Mutations in a minibinder directed at a plasmid stabilization protein

A tryptophan on one of the target's helices marked the binding site, with a second tryptophan a turn away, acidic residues on its other side and a partly hydrophobic loop nearby. The target was a plasmid stabilization protein from Verrucomicrobiota, possibly a single domain of it, and the binder was a helical miniprotein of 91 residues. All structures were predicted, and every verdict on binding was computed from their interfaces, not measured.

Target sequence: MKSQPVEYLERIEDDLLQAFDFYDSWLADGAEKFTEKFDDAIRWIEWNPELYPKKYRFYRRVILQRSYYAVYYVIEERVTTVVAVLDMRQEPKRIRQMLEARRKLLRAKRNQKWRR

Starting binder sequence: SGEKARQINEAVEQMKEVPSRYMENGELSEEDRAFLQELAALDDNPAQKAIGQIADLALQYFEVAEEDPGEVSMEELARLLSAPAEEAIAQ

The predicted pose of the binder on its target:
């Protein structure tokens, strides 16, 4: 199935706050401009989760239009889950370690569904 | 809407030449990179916004291809550019 709803890990709230702080320090209305780019990317991911390329293993990456930030996501059976929103200038090894840590959180969340 | 479709289709046809040149030359030329970057900056109206998003998509694929040659099919990229163009026109 091509189109799927998009979900977010709880950690994404923190990722977005960091991105907002960066963009507000850089541009007038920076957080608003970032949010527009983020929302546009999410609409495309929802429309076709396979649109953007895999960057590392099964993690797909969309670089926000001419930005330092990227959205990392995984395609699951019925949903597409955003696992990180990160500044790409970080060392690639640190990004990969973050993605693996976020994947552990996602797996733990899925294992708890019958208890909720 | 006819003018929107025409602008998007013309731009996409030009963008599809870039994967072909990449295959011939083994690299993304400065000229083709600048061309995609100029298109990616477009945002003045719905047609330009769509063109910009599609050009940006192409740039992201070339970044992966440059880092990990052989992981990206340029033939598939050329075909891929049409699908979001058709979606943007339908909107």

In the starting model, the binder's third helix made most of the contacts, while its fourth lay against the target's Trp44, Trp47 and Leu51. Each step mutated the best design so far, called the incumbent, and was compared with it.

The first step combined Leu57Glu, Glu67Asp and Glu87Arg, and predicted affinity was much lower. Binder Leu57 had rested against target Leu51 and Tyr52, Glu67 had formed a salt bridge with target Lys55, and Glu87 had lain against both tryptophans, hydrogen bonding to Trp47. The variant could not be placed reliably, so its contacts were unknown. A charge in the hydrophobic position 57 was a plausible cause, though no mutation was isolated.

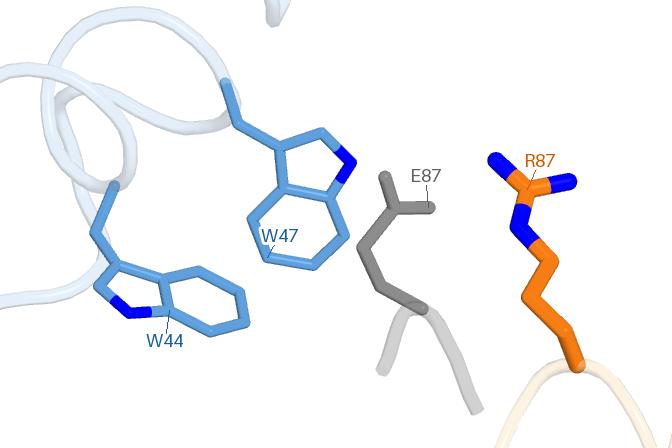
Glu87Arg near target Trp44 and Trp47, overlaid on the earlier pose, with the old side chain gray, the new one orange and target residues blue. In every panel, a dashed line is a polar contact in that particular model; the text goes by what most predictions agree on, which may be fewer bonds.

Asp56Glu, Leu57Lys and Pro84Val, introduced together, also gave far lower predicted affinity. Binder Asp56 had touched target Gln65, and Pro84 had sat against Trp44 and Leu51. No dependable binding mode emerged. Charges of both signs had now been tried at position 57, consistent with a need for a nonpolar side chain, although the accompanying mutations could have been responsible. The starting design remained the incumbent.

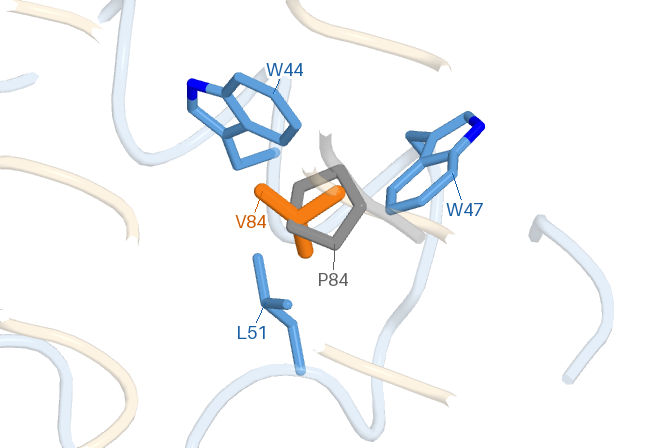
Pro84Val beside target Trp44, Trp47 and Leu51.

With Met23Glu, Phe35Tyr and Asp43Glu, predicted affinity was higher, and all three were carried forward. Binder positions 23 and 35 had no persistent contact with the target before or after. In a binder loop, however, Glu43 formed salt bridges with target Lys37 and Arg66 that Asp43 had not, while binder Gln60 slipped off Tyr52. The extra methylene probably brought the carboxylate within reach, but the two other mutations may have contributed.

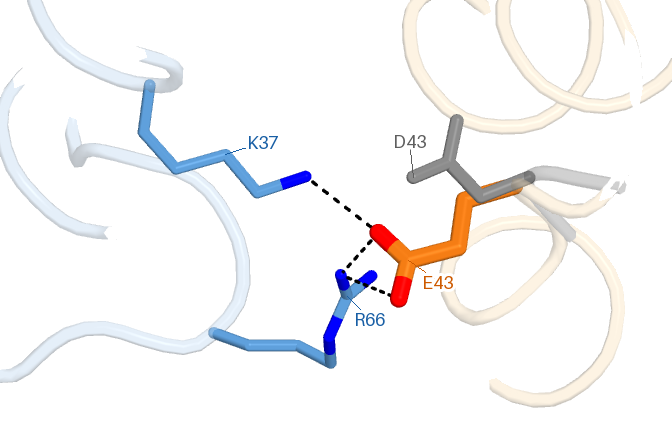
Asp43Glu with target Lys37 and Arg66.

The next step brought Ala40Arg, Leu57Glu and Gln60Asn, and predicted affinity dropped far below that of the new incumbent. The backbone of binder Ala40 had hydrogen bonded to target Gln65 and Arg66, and Gln60 had lain against Ile63 and bonded to its backbone. The model settled on no trustworthy arrangement. Arginine near Arg66, a shorter amide and the renewed charge beside Leu51 and Tyr52 were all possible liabilities.

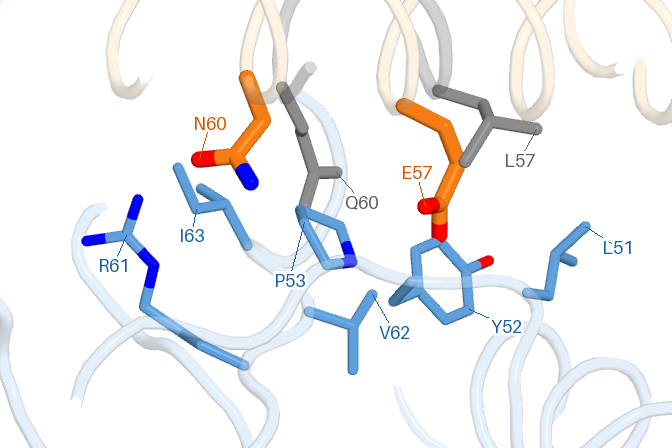
Gln60Asn and Leu57Glu, overlaid on the earlier pose, near target Leu51, Tyr52, Pro53, Arg61, Val62 and Ile63.

Asp56Glu, Glu67Lys and Pro84Lys left predicted affinity much lower, and were discarded. In the incumbent, Asp56 touched target Gln65, Glu67 paired with Lys55, and Pro84 now lay against Trp44 and Trp47. The variant's position was too uncertain to assign contacts. Lysine at 67 would have turned an attraction into a repulsion, and lysine at 84 would have crowded the tryptophans, but these effects could not be separated.

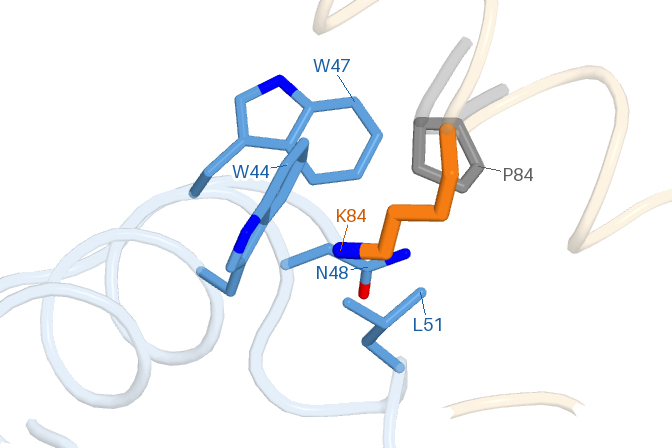
Pro84Lys, overlaid on the earlier pose, near target Trp44, Trp47, Asn48 and Leu51.

Lys49Met alone made predicted affinity far lower. Binder Lys49 had formed salt bridges with target Glu36 and Asp40, despite the like charge of Arg43 nearby. Methionine kept no stable contact, the binder shifted on the target, and binder Glu43 lost its pairing with Lys37. Since methionine is similar in length but uncharged, the lysine's positive charge appeared to anchor the binder at this acidic patch.

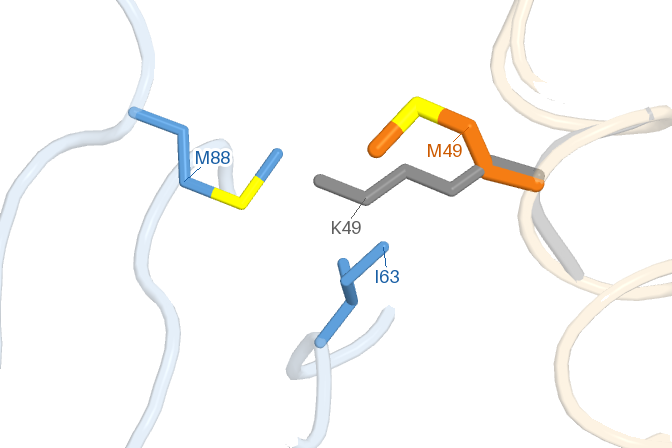
Lys49Met, with the old binder overlaid on the new pose, near target Ile63 and Met88.

The combination of Glu43Asp, Gln53Glu and Glu87Ile had lower predicted affinity. Back as aspartate, binder residue 43 no longer reached target Lys37 or Arg66. Glu53 still lay against Trp44 but lacked the glutamine's hydrogen bonds to it and to Asp40, and Ile87 covered both tryptophans without bonding to Trp47. Amid other rearrangements, binder Lys49 lost Asp40. Each mutation removed polar contacts, so the loss could not be assigned to any one.

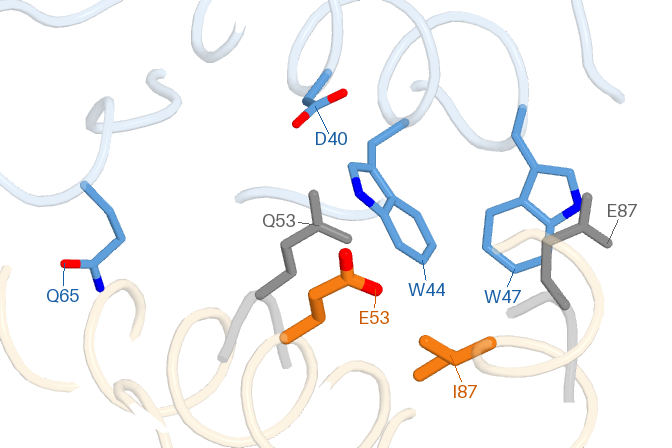
Glu87Ile and Gln53Glu with target Asp40, Trp44, Trp47 and Gln65.

After Lys49Gln, Glu63Gln and Glu67Ala, predicted affinity was very much lower. These neutralized the binder's partners for target Glu36 and Asp40, for Arg61 and for Lys55, respectively, and no credible complex was obtained. Given the methionine result, losing the charge at 49 might have sufficed, so the step said little about the two glutamates.

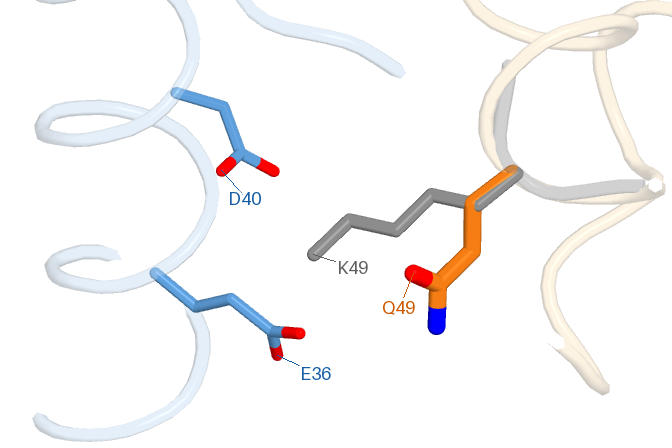
Lys49Gln, overlaid on the earlier pose, near target Glu36 and Asp40.

Glu17Ala left predicted affinity essentially unchanged. The position lay on the binder's first helix, and neither side chain engaged the target, which probably explained the indifference. The incumbent was retained.

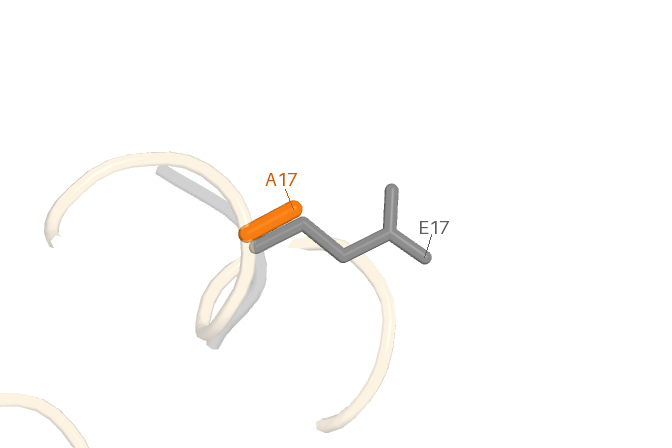
Glu17Ala, with no target residue close enough to be drawn.

For Ala41Glu, predicted affinity was about the same, and the mutation was not adopted. Binder Ala41 had only grazed target Arg66, whereas the glutamate lay against it and formed a salt bridge. Arg66 already had a partner in binder Glu43, so another may have added too little to repay the cost of shedding water.

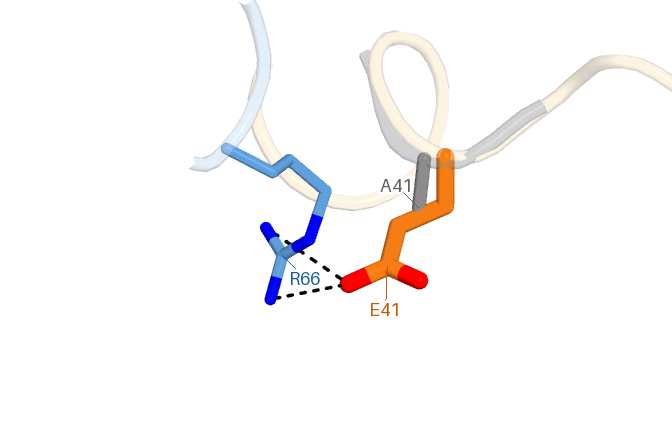
Ala41Glu beside target Arg66.

Glu13Lys made no appreciable difference to predicted affinity and was not kept. Neither residue held a contact with the target, so this part of the first helix seemed remote enough to tolerate even a charge reversal.

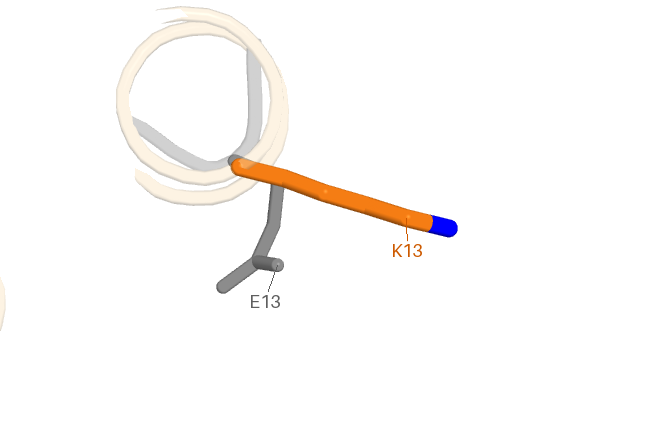
Glu13Lys, with no target residue near enough to be shown.

When Tyr61Val was tried, predicted affinity fell to a much lower level. Binder Tyr61 had spread across target Leu51, Tyr52 and Pro53 and hydrogen bonded to the backbone of Leu51. The valine variant had no well-defined placement. A short, branched side chain presumably could neither cover this loop nor replace the hydroxyl, and it is also less suited to a helix.

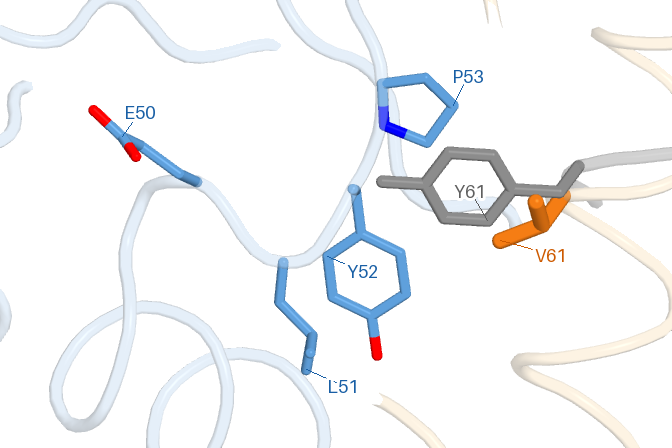
Tyr61Val beside target Glu50, Leu51, Tyr52 and Pro53.

Ala83Val resulted in lower predicted affinity. Binder Ala83 had just brushed target Trp47, and valine pressed against it. Elsewhere, binder Gln60 regained Tyr52, but Tyr61 lost its packing on Leu51. The added bulk may have nudged the helices out of their best fit, offsetting the closer contact.

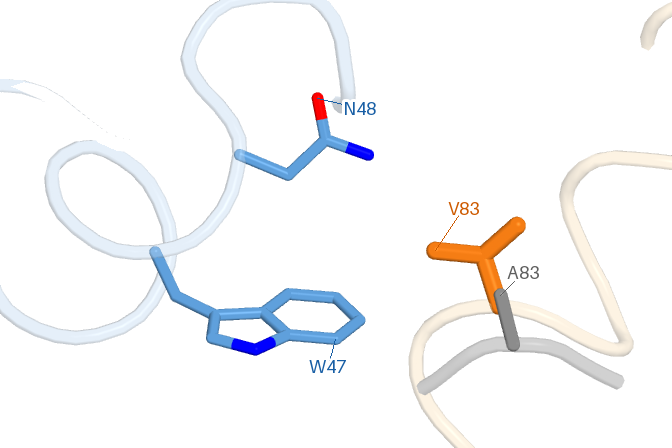
Ala83Val with target Trp47 and Asn48.

Glu87Val, on its own, gave a far lower predicted affinity. Valine still lay against target Trp44 and Trp47 but could not accept the hydrogen bond from Trp47. Binder Leu80 left Leu51, and new contacts by Ala41, Gln60 and Ala83 did not compensate. As with isoleucine, this suggested that nonpolar contact alone was insufficient here, although the contacts did not explain why the isoleucine combination had lost less.

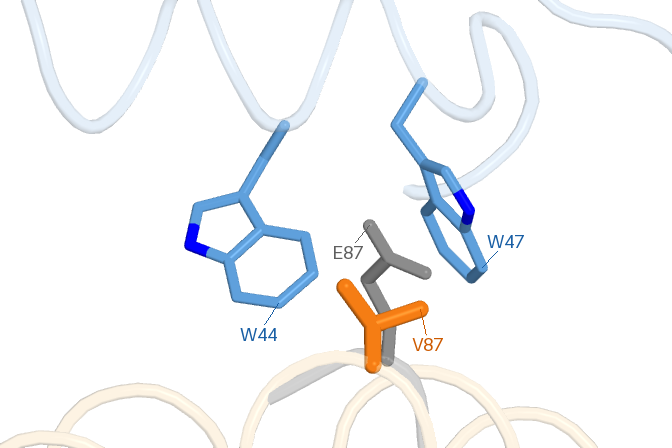
Glu87Val against target Trp44 and Trp47.

With Gly52Tyr, predicted affinity was again much lower. Binder Gly52 had hydrogen bonded to target Gln65 through its backbone, whereas tyrosine lost that bond and only skimmed Arg66. Binder Glu43 also let go of Lys37, and Gln53 of its bond to Trp44. The ring probably blocked a close approach that glycine had allowed.

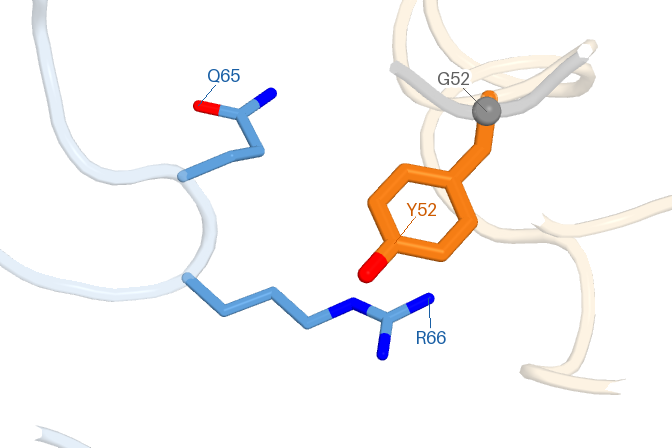
Gly52Tyr near target Gln65 and Arg66.

Asp56Ser yielded higher predicted affinity and became part of the incumbent. Binder Asp56 had rested on target Gln65, while serine made only slight contact with Ile63. The gains lay elsewhere, as the backbone of binder Leu42 bonded to Gln65 and Glu43 settled against Arg66. A smaller, neutral residue may have freed Gln65 to meet the binder's loop. This reading fitted the earlier losses with the larger glutamate, though that mutation was never tried alone.

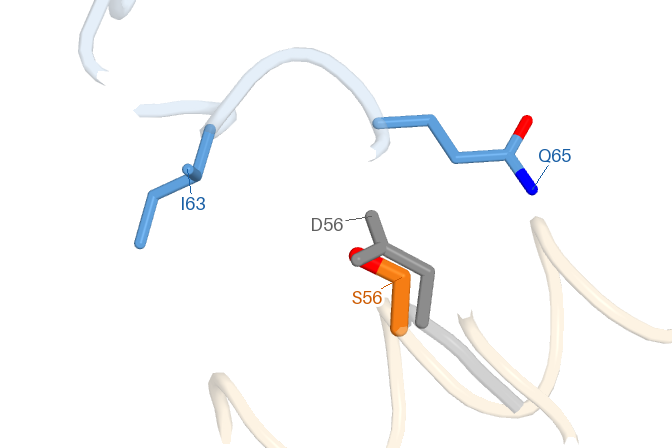
Asp56Ser with target Ile63 and Gln65.

Pro84Met came next, and its higher predicted affinity made it the new incumbent. Binder Pro84 had touched target Trp44 and Trp47, whereas methionine lay against Trp44 and Leu51. Its long, flexible, nonpolar side chain probably fitted this surface better, and removing proline may also have regularized the fourth helix. Valine and lysine had appeared here only in combinations, which prevented a direct comparison.

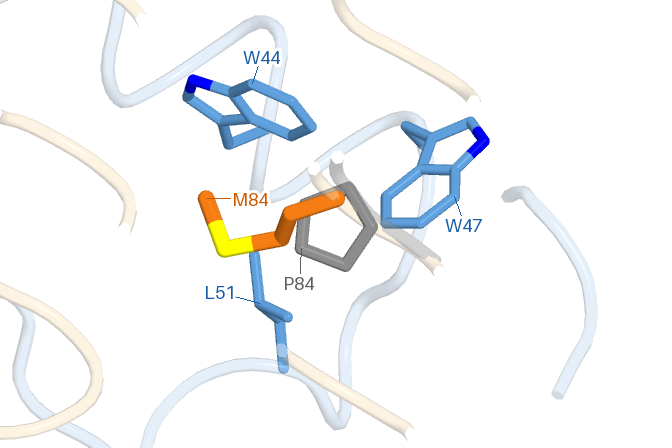
Pro84Met among target Trp44, Trp47 and Leu51.

Glu43Tyr, Ala83Val and Met84Asn together gave lower predicted affinity and were set aside. Tyr43 lay against target Gln65 and Arg66 but gave up the glutamate's salt bridges. Val83 again pressed on Trp47, and Asn84 put a polar amide against Trp44 and Leu51. Binder Lys49 lost Asp40, and Gln65 exchanged its bonds to the Ala40 and Leu42 backbones for one to Lys49. Ala83Val had already been unfavorable alone, so the other mutations' shares remained uncertain.

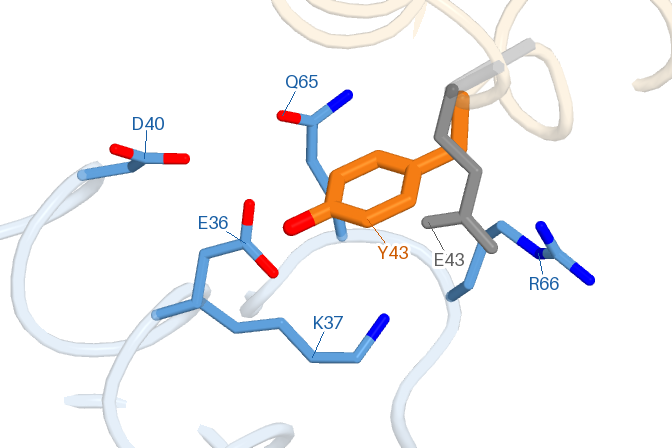
Glu43Tyr near target Glu36, Lys37, Asp40, Gln65 and Arg66.

The best design overall carried Met23Glu, Phe35Tyr, Asp43Glu, Asp56Ser and Pro84Met. Its predicted affinity was far higher than that of the starting binder, and its interface was modelled with confidence.

Final binder sequence: SGEKARQINEAVEQMKEVPSRYEENGELSEEDRAYLQELAALEDNPAQKAIGQIASLALQYFEVAEEDPGEVSMEELARLLSAMAEEAIAQ

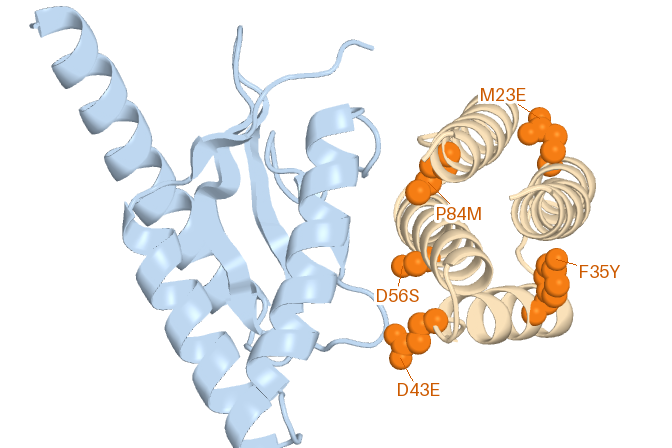
The final complex, with the target pale blue, the binder pale orange and side chains that differ from the start shown as orange spheres.

The predictions favored a binder with a hydrophobic core to its interface and well-matched polar groups around it. Single mutations gave the clearest support to a positive charge at binder position 49 for target Glu36 and Asp40, tyrosine at 61 over the Leu51 to Pro53 loop, and glutamate at 87 to pack on the tryptophans and bond to Trp47. They also favored methionine at 84 against Trp44 and Leu51, and small residues at 52, 56 and 83, apparently to allow a close approach to Gln65 and Trp47.

With less certainty, since they were changed only in combinations, the predictions favored leucine at binder position 57 against target Leu51 and Tyr52, glutamine at 53 to bond with Asp40 and Trp44, and glutamine at 60 for the Ile63 backbone. The same held for glutamate at 43, facing Lys37 and Arg66, and at 63 and 67, facing Arg61 and Lys55. The changes to avoid were neutralizing 49, shrinking 61, adding bulk at 52 or 83, making 87 purely nonpolar and, probably, charging 57. Mutations at 13 and 17, and an extra salt bridge from 41, offered no predicted benefit.